The target is a DUF4440 domain-containing protein from the bacterial family Burkholderiaceae, and the sequence used here may represent a single domain of it. Its binding site draws on helix, strand and loop, and mixes aromatic and other nonpolar side chains with polar groups and accessible backbone.

Target sequence: MDETGIRALEERLKQAMLKSDVAALDALLADDLSFVDATGKVWTKADDLNGHRYGMQRIEKIDVEEQSVRVYGAFAVTVTRVALSGTFAGAPFAGSLRYTRTWGDIGGTWRVVAAQCGLAPF

The binder is a 66-residue minibinder that presents two helices to this site.

Starting binder sequence: SLEDMTDDELAIEFERVVSLLQEKGKKGDVIEEHIDAWFDFANDPTEETRKALIEAIKELEEILAQ

Here is the predicted structure of the unmutated complex.
Amino acid sequence: MDETGIRALEERLKQAMLKSDVAALDALLADDLSFVDATGKVWTKADDLNGHRYGMQRIEKIDVEEQSVRVYGAFAVTVTRVALSGTFAGAPFAGSLRYTRTWGDIGGTWRVVAAQCGLAPF
Amino acid sequence: SLEDMTDDELAIEFERVVSLLQEKGKKGDVIEEHIDAWFDFANDPTEETRKALIEAIKELEEILAQ
């Protein structure tokens, strides 16, 4: 897997998030994923999938502003700055966020194994 | 009735009620108090988590009706 391949995986993840495509998200996320949100709360894969499945989280816009990719053989790290908007539990949100994601080759399939986001005013 | 809904229908009903409350500008803090009951049910639908979610929805519906 090279940098171009990882950027393509990030684009697939973005589209799955925008469409709330649970089947695509299930394929792109490791079963033991830990995601740490901007408040420091830890989410499981089930939390993320159910949030999409039942409409508790709806992402309406993701504009990728910056992205770096580093490949380390069997894993890769991306840092992606986005302008993002949507709703959570009916409450609107919008802002600039920076996601760090670790992609890993799990049995020949690349999946997100860990992720964190934070506010990115800069 | 809420007691007759499937697990999927009940999870969607909570989202519908909280979205209506937010659209009407009603009591965001109360919604936050009940979101954990929703995640507990969505991740593990048992009789216990289902009952807690139904009670949460009923409380939110009372607020919506005010």

On the target, one part of the site runs from Trp43 through the helical residues Asp47, Asn50 and Tyr54 to a loop containing Gly55 and Met56. Another spans Phe88 to Pro92. All structures and outcomes here are computed, so every verdict on binding is a prediction rather than a measurement. Each design makes one substitution in the incumbent, the best design so far, and is compared with it.

## Design 1: Ile35Val

Ile35, on the binder's second helix, only grazes the target's Met56, Phe88 and Ala89. With valine in its place, the design ranks about level with the starting sequence, which remains the incumbent. Val35 rests against Met56 and Phe88, suggesting that either branched, nonpolar side chain can serve beside this patch.

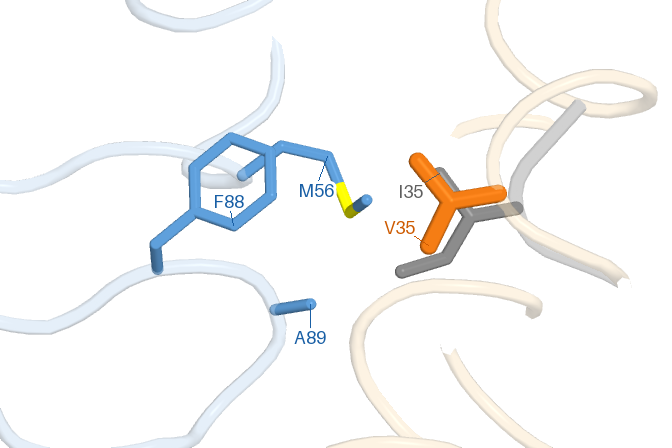
Ile35Val is shown with the old side chain in gray, the new one in orange, and target residues Met56, Phe88 and Ala89 in blue. These views use one predicted model apiece and draw its polar contacts as dashes; some don't hold up in repeat predictions, and the text doesn't count them.

## Design 2: Phe14Ile

Isoleucine replaces Phe14, a first-helix residue whose ring lies against the target's Met56. The design ranks far lower, and Phe14 stays. The modeled complex is too uncertain for new contacts to be assigned. The ring may both cover the methionine and support the binder's own fold, but this is conjecture.

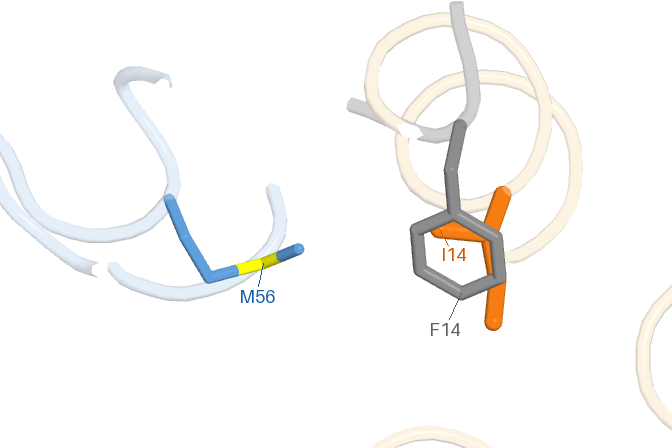
Phe14Ile is shown beside the target's Met56.

## Design 3: Asp8Pro

Near the start of the first helix, Asp8 lies against the target's Tyr54 and forms a hydrogen bond with it. Proline here underperforms in silico and is set aside. Its ring makes only glancing contact with Tyr54 and has no polar side-chain group, so a poorer fit to the tyrosine is the likely cost.

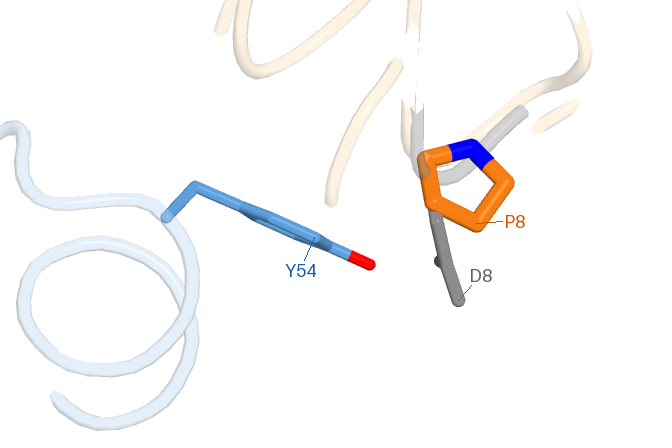
Asp8Pro appears with the target's Tyr54.

## Design 4: Asp8Glu

Glutamate keeps the charge of Asp8, the hydrogen-bond partner of the target's Tyr54, and adds a methylene group. This design ranks lower than the incumbent, so aspartate remains. Glu8 still touches the tyrosine but makes no hydrogen bond to it. Negative charge alone is evidently insufficient, and the side chain's geometry probably matters.

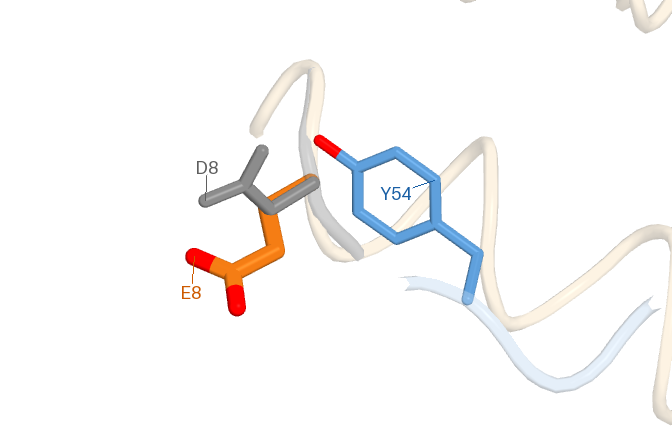
Asp8Glu is drawn next to target residue Tyr54.

## Design 5: Glu15Asn

Glu15, on the first helix, sits against the target's Gly55 and Met56. Changing it to asparagine gives a design that outperforms the start in silico and becomes the incumbent. Asn15 keeps the Met56 contact and forms a hydrogen bond to the backbone of Tyr54, while the binder's Phe39 now also reaches Met56. A shorter, neutral residue plausibly suits this spot because a charged group is costly to withdraw from water without a countercharge nearby.

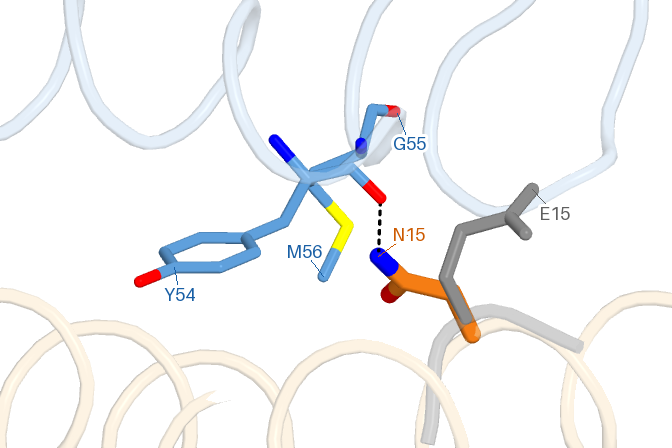
Glu15Asn is shown with the target's Tyr54, Gly55 and Met56.

## Design 6: Asn15Val

Valine now replaces Asn15, which bonds to the target's backbone at Tyr54 and touches Met56. The design ranks higher, and Val15 is carried forward. The hydrogen bond is gone, and valine nestles against Gly55 and Met56. Glycine has no side chain and allows a close approach, so compact nonpolar packing here appears to be worth more than a polar bond that must compete with water.

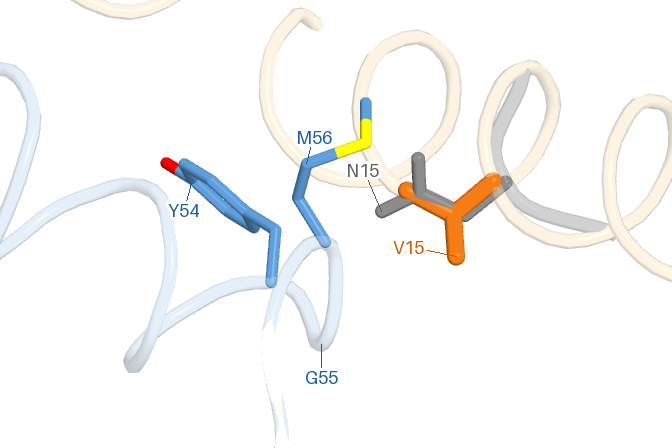
Asn15Val is seen alongside target residues Tyr54, Gly55 and Met56.

## Design 7: Ala11Trp

The methyl group of Ala11, on the first helix, meets the target's Tyr54. Tryptophan at this position underperforms by a wide margin in silico, and alanine is retained. Trp11 still touches Tyr54, but the binder's Ala42 loses its backbone hydrogen bond to the target's Asn50 and its contact with Tyr54. The binder's Asn43 also parts from the target's Ala46. The large indole probably acts as a wedge that unseats the second helix.

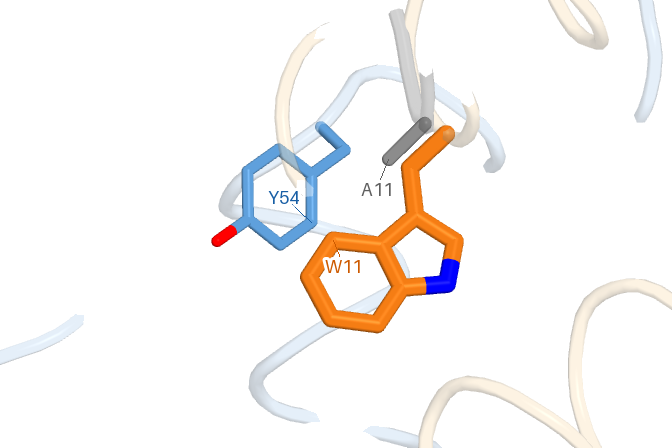
Ala11Trp is drawn with the target's Tyr54.

## Design 8: Asn43Arg

Asn43, on the second helix, touches the target's Ala46 and forms hydrogen bonds with Asp47 and Asn50. Substituting arginine leaves the ranking essentially unchanged, and the incumbent stands. Arg43 trades those interactions for a salt bridge to Asp47. Elsewhere, the target's Met56 gains contact with the binder's Ile35 and loses it with Phe39, and the binder's Ala42 leaves the target's Tyr54. The gains and losses seem to cancel.

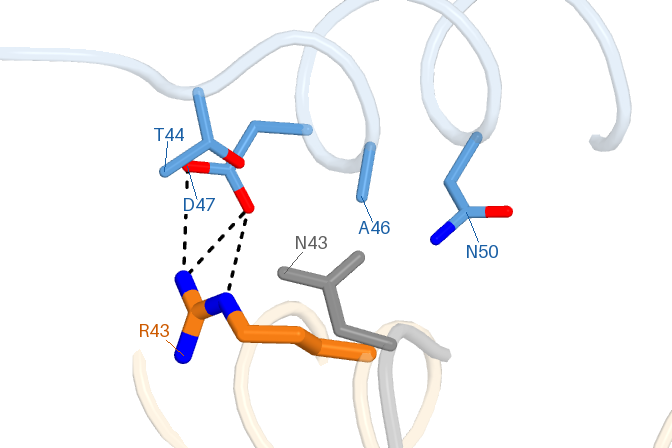
Asn43Arg appears among target residues Thr44, Ala46, Asp47 and Asn50.

## Design 9: Val18Thr

Val18 of the first helix leans on the target's Ala89, and threonine exchanges one of its methyl groups for a hydroxyl. The two designs rank about equally, so Val18 stays. Thr18 preserves the contact and adds a hydrogen bond to the Ala89 backbone, while the binder's Ile35 meets the target's Met56. The new bond may do little more than repay the cost of taking the hydroxyl out of water.

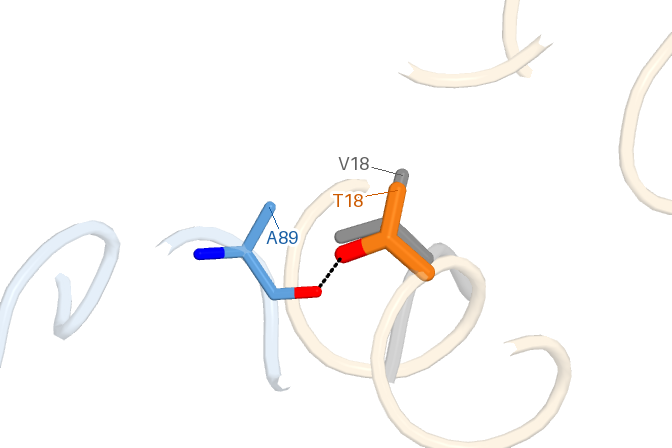
Val18Thr is shown next to the target's Ala89.

## Design 10: Asp8Ile

Isoleucine puts a branched hydrocarbon where the binder's Asp8 touches and hydrogen-bonds to the target's Tyr54. The result ranks lower and is not kept. Ile8 lies against the tyrosine without the bond, which suggests that nonpolar contact alone does not replace what aspartate offers at this end of the helix.

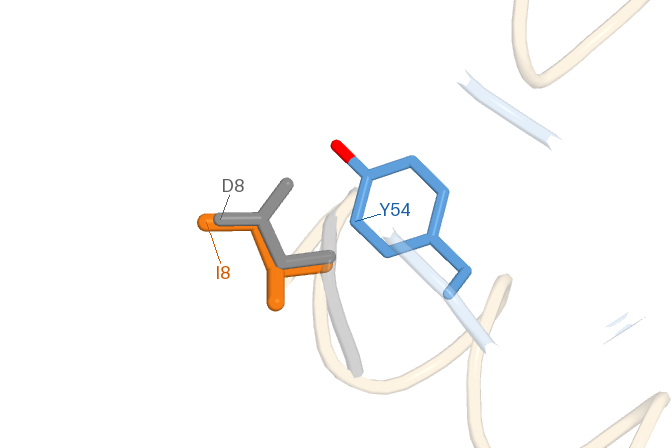
Asp8Ile is pictured with target residue Tyr54.

## Design 11: Trp38Leu

Trp38 extends from the second helix across the target's Asn50, Gly51, Tyr54 and Met56. With leucine there, the design ranks far below the incumbent, which keeps its tryptophan. Leu38 reaches only Met56. The binder's Phe39 loses the target's Phe88 and meets Gly51, while Ala42 loses its hydrogen bond to the target's Asn50 and its contact with Tyr54. The binder's Val15 picks up a Tyr54 contact. The broad indole seems both to fill this part of the site and to hold its neighbors in register.

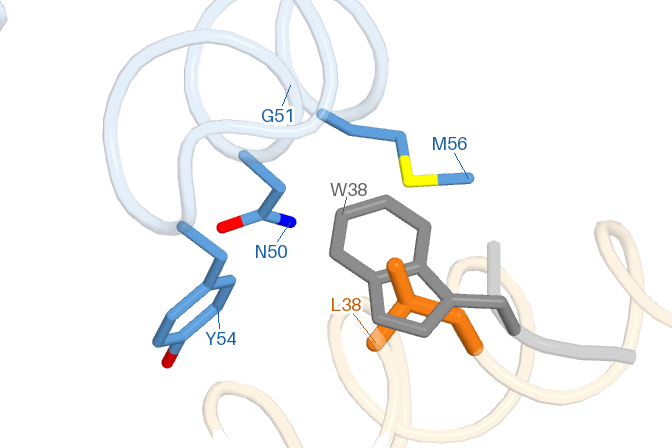
Trp38Leu is shown with the target's Asn50, Gly51, Tyr54 and Met56.

## Design 12: Phe39Val

Valine replaces the adjacent Phe39, which contacts the target's Trp43, Asp47, Met56 and Phe88. The design underperforms in silico, leaving the incumbent in place. Val39 merely brushes Trp43 and Asp47, and the binder's Asn43 loses touch with the target's Ala46. Valine is probably too short to bridge the aromatic residues from the two parts of the site.

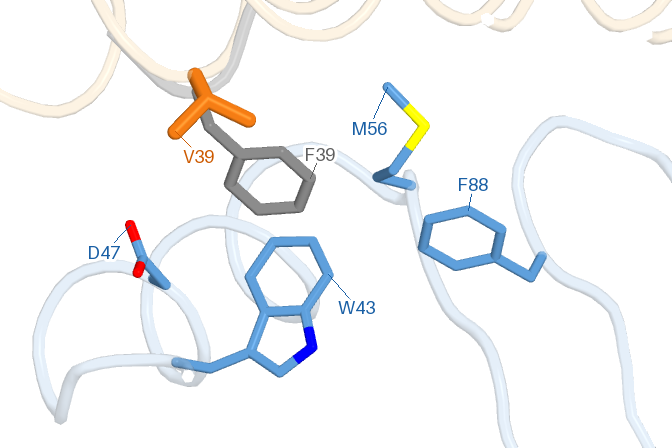
Phe39Val appears with target residues Trp43, Asp47, Met56 and Phe88.

## Design 13: Lys27Arg

Lys27 lies in the loop between the binder's first two helices and has no lasting contact with the target. The arginine variant outperforms the incumbent in silico and takes its place. Arg27 forms a hydrogen bond to the backbone of the target's Ala89 and lies against Ala89 and Ala91. The binder's Gln22 gives up its own Ala89 bond and Ala91 contact and meets the target's Pro92. The binder's Ile35 also settles against Ala89, while Ala42 leaves the target's Tyr54. Arginine's flat, hydrogen-donating guanidinium group likely suits this accessible backbone, although the neighboring rearrangements may contribute.

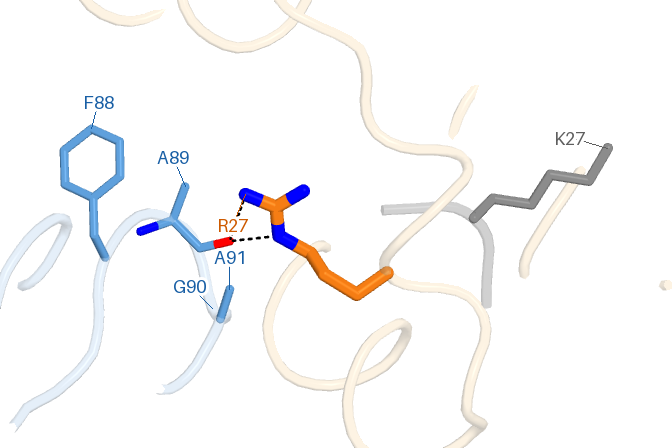
Lys27Arg is shown with the old binder superimposed on the new pose, beside the target's Phe88, Ala89, Gly90 and Ala91.

## Design 14: Asp8His

Histidine brings a polar ring to the place where the binder's Asp8 bonds with the target's Tyr54. The ranking hardly moves, and Asp8 is retained. His8 touches Tyr54 without a hydrogen bond, and the binder's Ile12 loses its contact with that residue. The bond is therefore apparently dispensable. Histidine may compensate through a ring-to-ring interaction unavailable to proline, glutamate or isoleucine, but the contacts alone do not explain the difference.

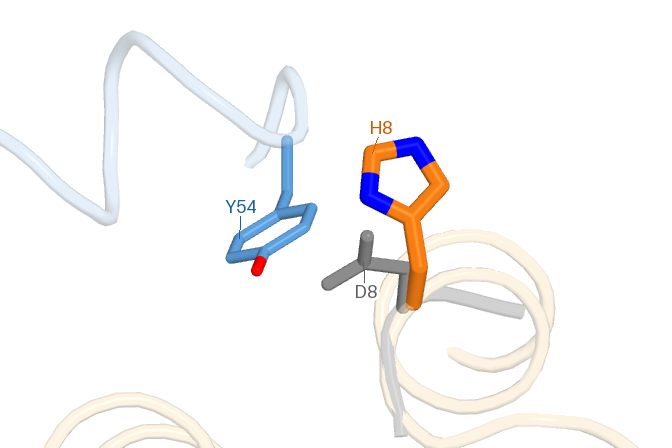
Asp8His is drawn beside the target's Tyr54.

## Design 15: Val18Phe

Phenylalanine takes the place of the binder's Val18, which rests on the target's Ala89. This design ranks much lower, and valine remains. Phe18 still touches Ala89, but the binder's Gln22, Arg27 and Ile35 lose their respective contacts with the target's Pro92, Ala91 and Phe88. Since the valine-sized threonine is tolerated, the likely cause is bulk that holds this stretch of the target away.

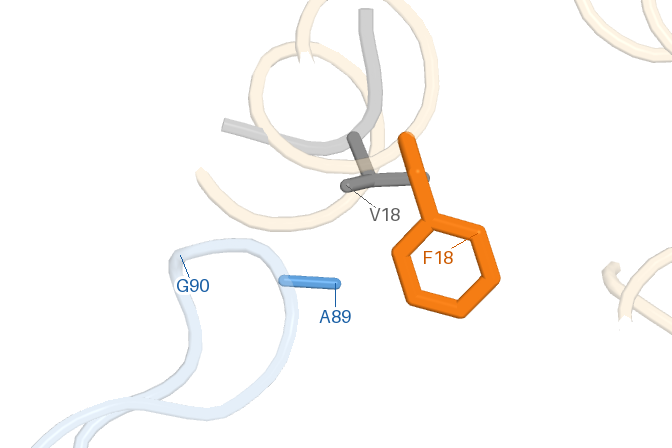
Val18Phe appears next to target residues Ala89 and Gly90.

## Design 16: Ile12Leu

Ile12, on the first helix, flanks the target's Tyr54 and is exchanged for its isomer leucine. The design ranks roughly on a par with the incumbent and is not adopted. Leu12 keeps the Tyr54 contact, so the position of the side-chain branch seems to matter little.

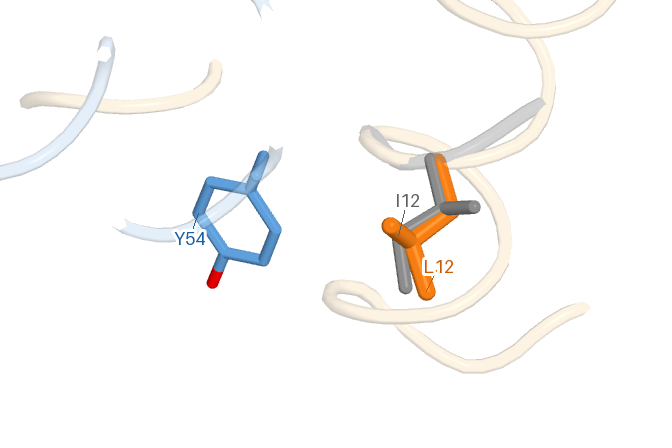
Ile12Leu is shown with the target's Tyr54.

## The final design

The best design overall is design 13, which differs from the start by Glu15Val and Lys27Arg. It ranks far higher than the starting binder, and its interface is predicted with confidence.

Final binder sequence: SLEDMTDDELAIEFVRVVSLLQEKGKRGDVIEEHIDAWFDFANDPTEETRKALIEAIKELEEILAQ

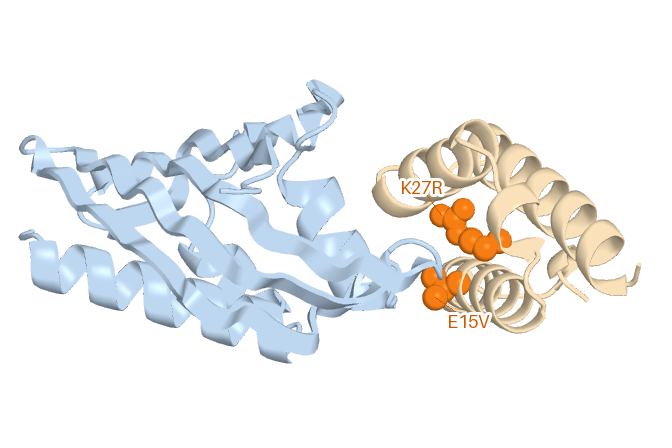
The whole final complex is shown with the target in pale blue, the binder in pale orange, and the substituted side chains Val15 and Arg27 as orange spheres.

## What the target asks of a binder

The predictions favor an aromatic center on the binder. Trp38 spans the target's surface from Asn50 to Met56, Phe14 covers Met56, and Phe39 bridges the target's Trp43 and Phe88. The smaller aliphatic replacement tried at each position ranks lower, far lower at 14 and 38.

Around this center, the predictions favor compact binder residues: alanine at 11, valine at 15 ahead of asparagine and glutamate, and valine or threonine at 18. Large rings at 11 and 18 are best avoided, since they keep the local contact while costing others. Positions 12 and 35 each accept a similar aliphatic side chain.

Among the binder's polar positions, the predictions favor arginine at 27, where it reaches the target's Ala89 backbone, and aspartate or histidine at 8 over proline, glutamate or isoleucine. Either asparagine or arginine at 43 can engage the target's Asp47. The binder's Asp36 also forms a modeled salt bridge with the target's Lys41, though no substitution tests its value. Across this site, an added hydrogen bond does not by itself ensure better predicted binding, and each side chain is best judged together with its effect on neighboring contacts.